The target, a nickel-type superoxide dismutase maturation protease from a Candidatus Saccharibacteria bacterium: MKKMLYIRRVVGKSMWPILDPEQVVLVMRKRRYREEDVVVILHDGKEKIKRIREEHRGRFDMRGDNPARSTDSRHFGLIEKSDIIGKVIWPRV

The starting antibody Fv: VH: QVQLQQSGGGLVQPGGSMKIFCAASGFISPFLLMDWVRQSPEKGLEWVAEIVTANNKIETYYAESVKGRFTITRDDSKSRMSLQMNSLRAEDTGIYYCSGFAPKNEYWGQGTTVTVSS VL: DIQLTQTPLSLPVSLGDQASISCRSSQSVQNEDGYEYLHWYLQKPGQSPKLLIYKASNRASGVPDRFSGSGSGTDFTLKISSVEAEDLGVYFCSQDKSGETFGGGTKLEIK

A model of the two together, with the target as the first chain:
Amino acid sequence: MKKMLYIRRVVGKSMWPILDPEQVVLVMRKRRYREEDVVVILHDGKEKIKRIREEHRGRFDMRGDNPARSTDSRHFGLIEKSDIIGKVIWPRV
Amino acid sequence: QVQLQQSGGGLVQPGGSMKIFCAASGFISPFLLMDWVRQSPEKGLEWVAEIVTANNKIETYYAESVKGRFTITRDDSKSRMSLQMNSLRAEDTGIYYCSGFAPKNEYWGQGTTVTVSS
Amino acid sequence: DIQLTQTPLSLPVSLGDQASISCRSSQSVQNEDGYEYLHWYLQKPGQSPKLLIYKASNRASGVPDRFSGSGSGTDFTLKISSVEAEDLGVYFCSQDKSGETFGGGTKLEIK
Repeated sequence: MKKMLYIRRVVGKSMWPILDPEQVVLVMRKRRYREEDVVVILHDGKEKIKRIREEHRGRFDMRGDNPARSTDSRHFGLIEKSDIIGKVIWPRV
Repeated sequence: QVQLQQSGGGLVQPGGSMKIFCAASGFISPFLLMDWVRQSPEKGLEWVAEIVTANNKIETYYAESVKGRFTITRDDSKSRMSLQMNSLRAEDTGIYYCSGFAPKNEYWGQGTTVTVSS
Repeated sequence: DIQLTQTPLSLPVSLGDQASISCRSSQSVQNEDGYEYLHWYLQKPGQSPKLLIYKASNRASGVPDRFSGSGSGTDFTLKISSVEAEDLGVYFCSQDKSGETFGGGTKLEIK
């Protein structure tokens, strides 16, 4: 049975000012992810926190809320659903 | 303004080759996913090829009817893509459209006619 | 391949009428996550197709709210609540759950 609920600490400023560095978030694994969900993804062996801009044919366009400090789908392209760890469910973003 | 502008096309004999182009202008960022779709009276709308950037890789996909004969490429800026068409057949005749996916929308070029006839 | 069958092939209407167009797929266009990969386009004469509805029920940007989509699995409907002159043309459904295929089209025209 896969773990459904996670506690994570924000690293970096890609979601600033919506999420601050060192802020604690609650992350839940979902069956389905929607536009505007803030999610934790696994990319290049690292966890990253991004907002889903849109879904395209089973893949996701990921963007940081702080474009100047975000490395995201503008740089690495679409992300597979299997690389999404979960949705940030607290705080409300 | 924001548009996909197509170029190329025309008349070619069976067995010949042709390259068609699609250039994006006025967009803030390049499309991560673009398609070629063709239209003919006999077959209607028919998907031809796709180019997509995912997880640091460029992926290309082709309809079975064109696989091995057509090659989709996109330049480094991702503002222009092309379709190289080899070993053309009469059934490849049609209007070729490029399209690109955007949030809550989809942009289409104006179409270019490819006619394969003796 | 997933085949799409549209009905009717031709739909004559008076301006102001409600119009309804059906699209049936040979297999479900729903993926394991519940996304319905069924889309609707309008092609006016001499123009390229324009997206109206994506993923069964979502209006594309700039599409008037008189257009609505519904359905799931294999049976889908596009409705126009009050037809205007600018709505005339050929409507296509498409699916991209498995490859990409298009319906044969439904011509919306004045009686």

The site includes the charged stretch Arg53–Arg59 and the region from His75 to Asp83. Numbering is sequential along each chain, and residues without a heavy-chain or light-chain label are the target's. Every structure, gain, loss and tie here is computed, not measured. Each candidate is built from and compared with the template, the best design so far.

## Candidate 1

Heavy-chain Ala54 touches Arg59 and Leu78, light-chain Tyr35 contacts Tyr33 and Glu55, and light-chain Asp96 pairs with Arg57. What do heavy-chain A54Y and light-chain Y35P and D96G do?

Result: A large predicted loss, with no reliable pose. Proline may distort CDR-L1, though any of the three could be responsible.

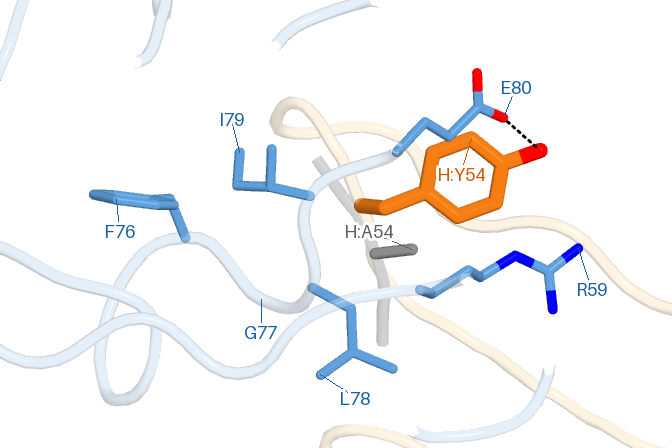
Heavy-chain A54Y near Arg59 and Leu78, with the old side chain gray, the new orange and target residues blue. Each close-up shows one of several predicted models, with close polar atoms joined by dashes; the discussion ignores those that don't recur across predictions.

## Candidate 2

Heavy-chain Leu32 rests against Ser73, Gly77 and Leu78. Light-chain Tyr35 and Tyr37 hydrogen-bond to Tyr33 and to Glu55 and Gly58, respectively. How do heavy-chain L32K and light-chain Y35F and Y37F fare?

Result: The candidate ranks far worse and cannot be placed confidently. Removing two hydroxyls while charging a packing position may be too costly.

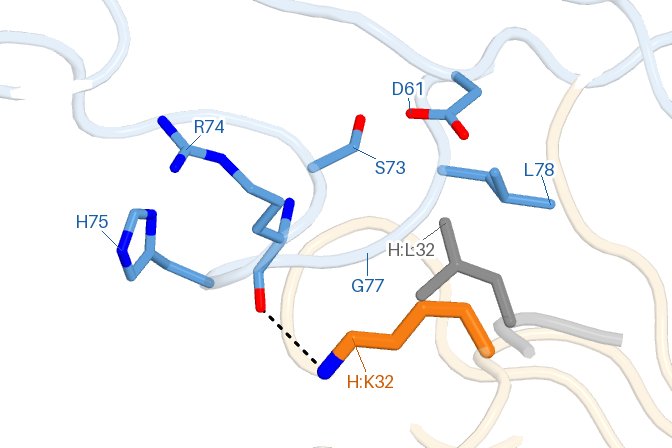
Heavy-chain L32K beside Ser73, Gly77 and Leu78.

## Candidate 3

Heavy-chain Asn55 bonds backbone to backbone with Phe76 and Leu78, heavy-chain Ala102 grazes Glu54, and light-chain Glu100 pairs with Arg57. What follows from heavy-chain N55Q and A102S with light-chain E100Q and, again, Y35F?

Result: Binding is predicted to weaken sharply, and the pose is uncertain. All three candidates so far replace light-chain Tyr35, making it a suspect.

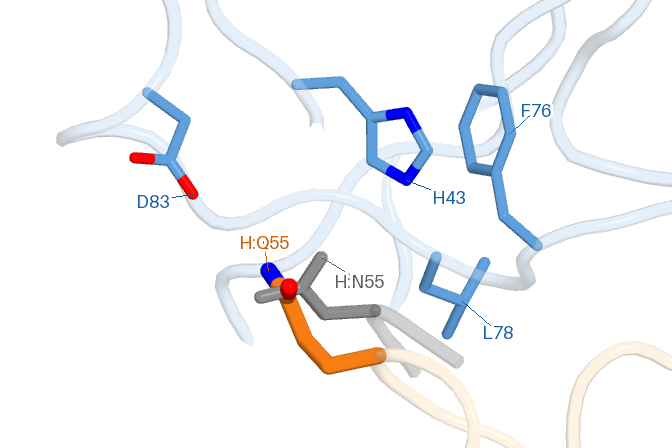
Heavy-chain N55Q, laid onto the template's pose, near Phe76 and Leu78.

## Candidate 4

Heavy-chain Glu50 and light-chain Glu100 form salt bridges with Arg57, and light-chain Asp33 with Lys81. What happens with heavy-chain E50Y and light-chain D33E and E100V?

Result: A predicted gain, and this becomes the template. Light-chain Glu33 keeps the bridge, packs against Lys81 and adds a backbone hydrogen bond with Arg32. Heavy-chain Tyr50 leans on Arg57, which light-chain Val100 only brushes. Arg57 retains two aspartate partners, so further acids may be dispensable.

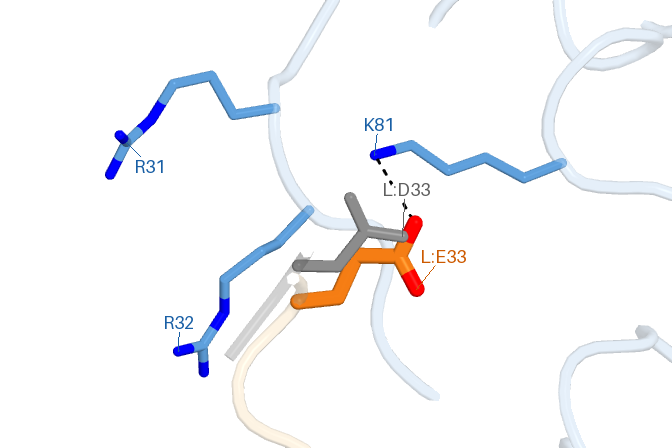
Light-chain D33E with Arg32 and Lys81.

## Candidate 5

Heavy-chain Asp35 pairs with Arg57, light-chain Glu33 with Lys81, and light-chain Tyr37 contacts Glu55, Arg57 and Gly58. How do heavy-chain D35E and light-chain E33N and Y37T compare?

Result: The ranking is about level, so the template stays. Heavy-chain Glu35 keeps its bridge. Light-chain Thr37 loses contact, but light-chain Asn33 and Asn31 now hydrogen-bond to Glu55, perhaps compensating.

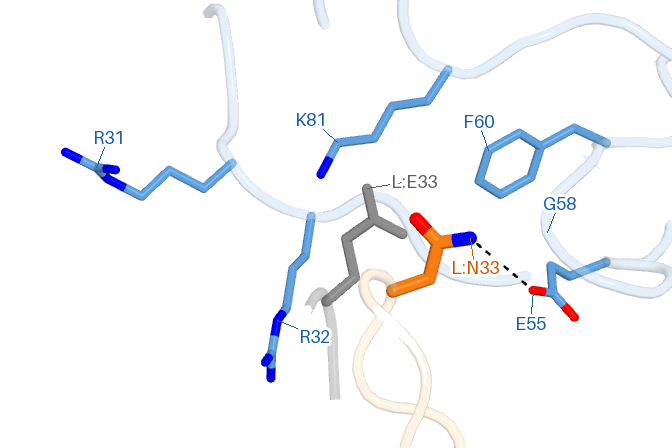
Light-chain E33N among Glu55, Phe60 and Lys81.

## Candidate 6

Heavy-chain Leu32 packs by Leu78, heavy-chain Glu59 pairs with Arg59, and light-chain framework Tyr54 has no lasting contact. What comes of heavy-chain L32Y and E59A with light-chain Y54H?

Result: The modelled interaction gets weaker. Heavy-chain Tyr32 trades Ser73 and Leu78 for Arg74, the Arg59 bridge disappears, and light-chain His54 merely grazes Glu54. The bulkier ring may disturb nearby CDR-H2, which loses some packing.

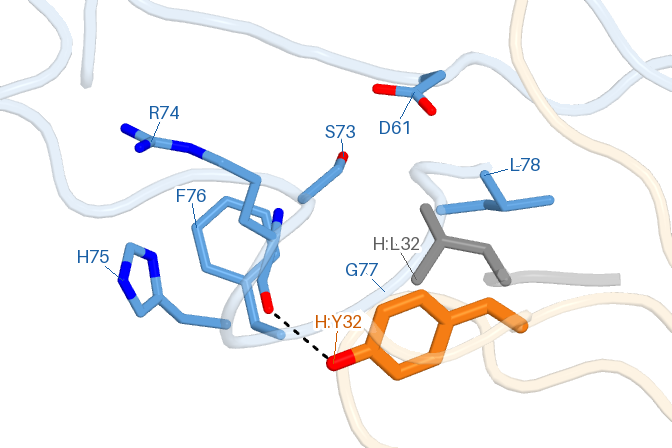
Heavy-chain L32Y near Arg74, Gly77 and Leu78.

## Candidate 7

Heavy-chain Tyr50 lies against Arg57, and light-chain Lys55 bridges Glu35 and Glu55. What if heavy-chain Y50F and light-chain K55R join heavy-chain L32T, at the Leu78 contact?

Result: A steep predicted loss, without a dependable pose. Arginine keeps the charge but may fit poorly between the glutamates, and threonine offers less nonpolar surface than leucine.

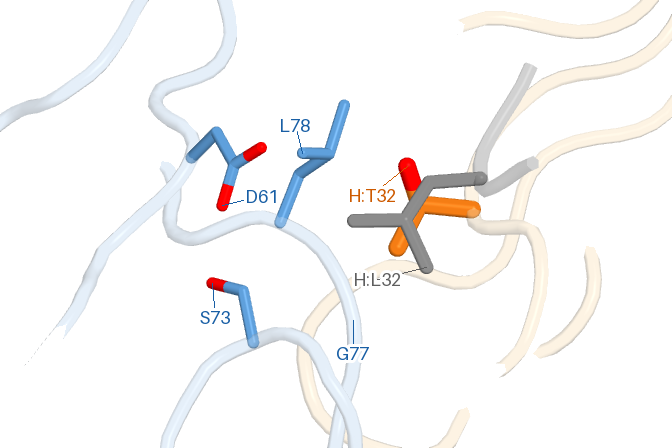
Heavy-chain L32T by Gly77 and Leu78.

## Candidate 8

Heavy-chain Asp35 pairs with Arg57, heavy-chain Ala54 touches Arg59 and Leu78, and light-chain Lys55 holds two glutamates. How do heavy-chain D35E and A54S with light-chain K55Y rank?

Result: Far worse, with no trustworthy pose. Since candidate 5 accommodates D35E, suspicion falls on the lost lysine or the polar serine.

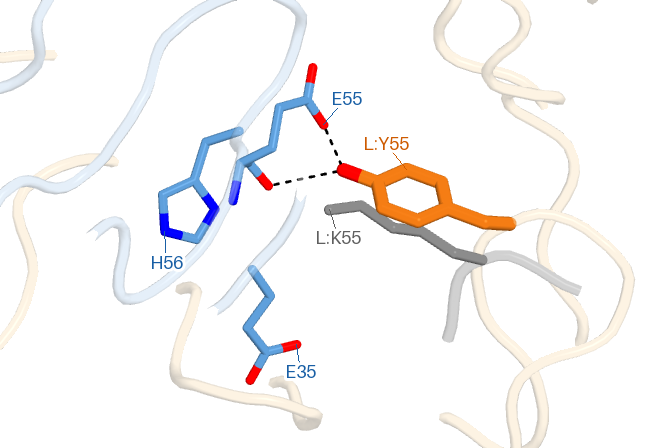
Light-chain K55Y facing Glu35 and Glu55.

## Candidate 9

Heavy-chain Asn55 bonds to Phe76 and Leu78, heavy-chain Phe101 packs against His56 and Arg57, and heavy-chain Lys104 bonds to Glu54. Light-chain Asp96 pairs with Arg57. What do heavy-chain N55Y, F101Q and K104M with light-chain D96E do?

Result: They are predicted to diminish binding greatly. Heavy-chain Tyr55 adds contacts with Ile79, Glu80 and Asp83, and light-chain Glu96 keeps its bridge. However, heavy-chain Gln101 touches only His56, heavy-chain Met104 disengages, and a hydrogen bond to His43 goes. The CDR-H3 losses may outweigh the additions.

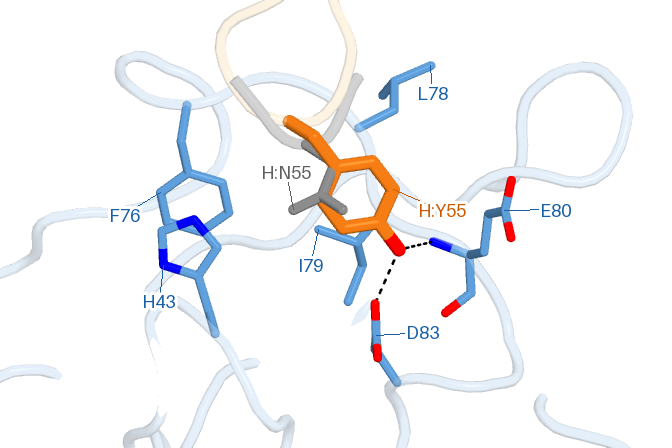
Heavy-chain N55Y alongside Ile79, Glu80 and Asp83.

## Candidate 10

Heavy-chain Thr53 touches Gly77 and bonds to Leu78's backbone, next to heavy-chain Ala54. Light-chain Lys55 pairs with Glu35 and Glu55. What is the effect of heavy-chain T53V and A54P with light-chain K55V?

Result: The modelled interaction gets much weaker, and no pose is convincing. Valine cannot form salt bridges, and proline may strain CDR-H2.

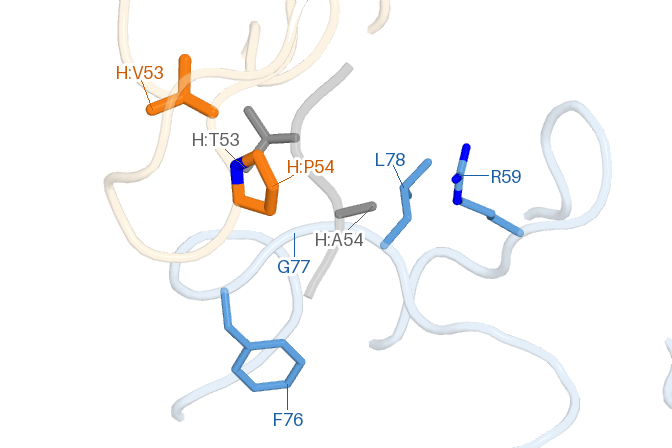
Heavy-chain A54P and T53V, laid onto the template's pose, near Arg59, Gly77 and Leu78.

## Candidate 11

Heavy-chain Pro103 touches Arg53, and light-chain Tyr37 bonds to Glu55 and Gly58. How do heavy-chain P103L and light-chain Y37L fare with heavy-chain T53V, beside Gly77?

Result: The candidate ranks worse. Heavy-chain Val53 preserves threonine's contacts, and heavy-chain Leu103 shifts to Glu54. Light-chain Leu37 scarcely reaches Glu55, and its lost hydrogen bonds, uncompensated here, are a plausible cause.

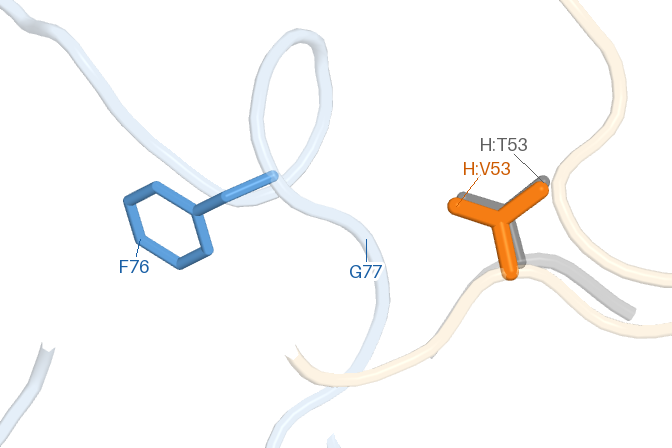
Heavy-chain T53V next to Phe76 and Gly77.

## Candidate 12

In the heavy chain, Ala54 touches the target's Arg59 and Leu78, Pro103 its Arg53, and Lys104 its Glu54. What do heavy-chain A54I, P103N and K104H bring?

Result: They are predicted to strengthen binding and pass into the template. Heavy-chain Ile54 extends its packing to Glu80. Heavy-chain Asn103 hydrogen-bonds to Arg53 and Glu54, while heavy-chain His104 keeps the Glu54 bond and adds Glu35. Both the fuller packing and the polar partners for charged residues may contribute.

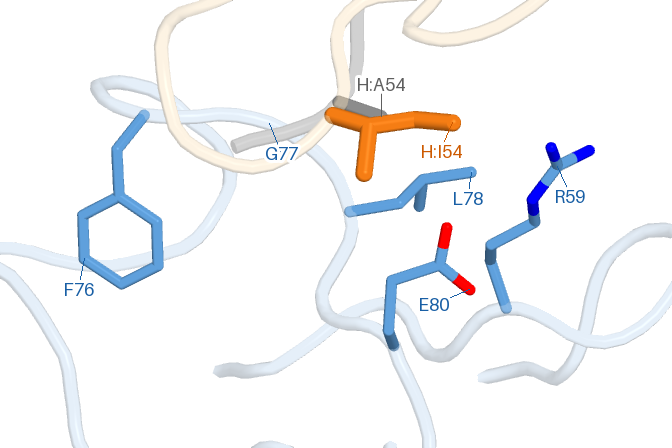
Heavy-chain A54I with Arg59, Leu78 and Glu80.

## Candidate 13

Heavy-chain Leu33 and Tyr50 pack against Arg57, the tyrosine also bonding to Arg59. Heavy-chain Asn55 bonds to His43, Phe76 and Leu78, and heavy-chain Phe101 touches Glu54 and His56. What about heavy-chain L33S, Y50E, N55K and F101W?

Result: A predicted gain, and all four are carried forward. Heavy-chain Lys55 keeps the backbone bonds and bridges Glu80 and Asp83. Heavy-chain Ser33 bonds to His56, heavy-chain Trp101 bonds to Glu54, and the restored heavy-chain Glu50 pairs with Arg57. Together these probably outweigh a lost Arg59 salt bridge.

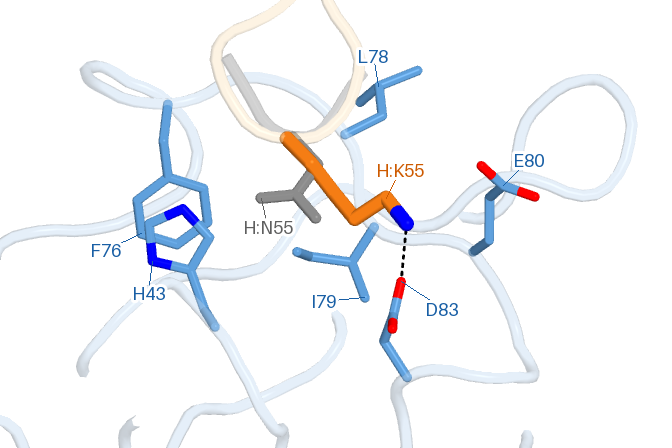
Heavy-chain N55K near Glu80 and Asp83.

## Candidate 14

Heavy-chain Asp35 pairs with Arg57, light-chain Glu33 with Lys81, and light-chain Tyr37 bonds to Glu55 and Gly58. What follows from heavy-chain D35A and light-chain E33R and Y37D?

Result: Binding is predicted to weaken. Light-chain Arg33 switches to a bridge with Glu55, but heavy-chain Ala35 and light-chain Asp37 make no lasting contact, and light-chain Lys55 releases Glu35. One new bridge apparently cannot cover these losses.

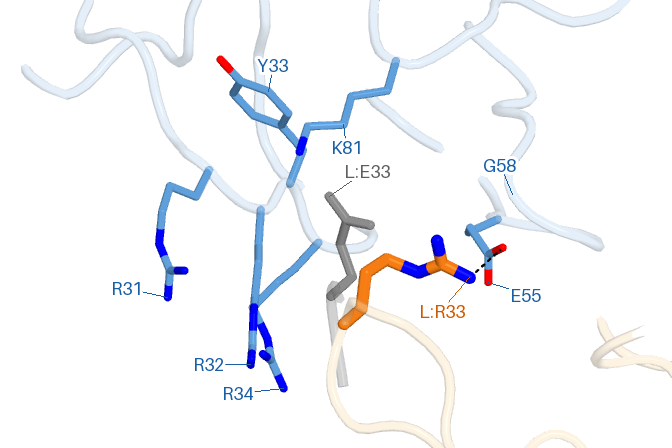
Light-chain E33R among Glu55, Gly58 and Lys81.

## Candidate 15

Heavy-chain Thr53 contacts Gly77 and Leu78, heavy-chain Asn56 contacts His43 and Phe76, and light-chain Asp96 pairs with Arg57. How do heavy-chain T53I and N56K with light-chain D96G compare?

Result: Predicted binding is essentially unchanged, and the template stays. Both heavy-chain substitutions preserve the backbone bonds. Heavy-chain Lys56 gains a bridge to Asp44, possibly offsetting the one light-chain Gly96 gives up.

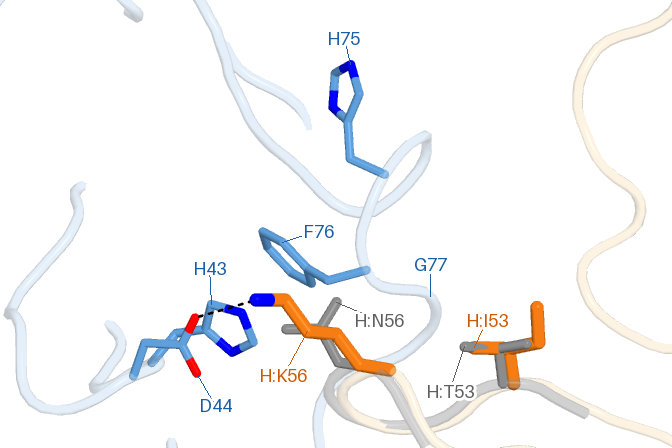
Heavy-chain N56K and T53I by His43, Asp44, Phe76 and Gly77.

## What the predictions favor

The best design is candidate 13: VH: QVQLQQSGGGLVQPGGSMKIFCAASGFISPFLSMDWVRQSPEKGLEWVAEIVTIKNKIETYYAESVKGRFTITRDDSKSRMSLQMNSLRAEDTGIYYCSGWANHNEYWGQGTTVTVSS VL: DIQLTQTPLSLPVSLGDQASISCRSSQSVQNEEGYEYLHWYLQKPGQSPKLLIYKASNRASGVPDRFSGSGSGTDFTLKISSVEAEDLGVYFCSQDKSGVTFGGGTKLEIK

It ranks far better than the start and has a confidently predicted interface. It carries heavy-chain L33S, A54I, N55K, F101W, P103N and K104H, plus light-chain D33E and E100V.

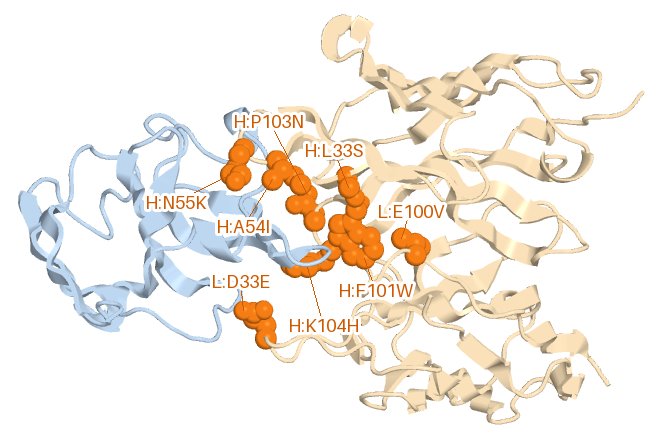
The final complex, target pale blue and binder pale orange, with side chains that differ from the start as orange spheres.

Because substitutions come in groups, individual preferences are inferences. The predictions favor acids around Arg57, at heavy-chain 35 and 50 and light-chain 96, though not every acid is needed. They also favor glutamate at light-chain 33 for Lys81, lysine at light-chain 55 for Glu35 and Glu55, and lysine at heavy-chain 55 for Glu80 and Asp83.

CDR-H2 should keep its backbone bonds to Phe76 and Leu78, supported by aliphatic side chains at heavy-chain 32 and 54. The Arg53–His56 stretch suits hydrogen-bonding residues at heavy-chain 33, 103 and 104, with an aromatic at heavy-chain 101.

Avoid replacing heavy-chain Leu32 or light-chain Tyr35 or Lys55, since every candidate that does so ranks worse. Be wary of new prolines in the contact loops, and keep light-chain Tyr37 unless other residues take over its bonding to Glu55.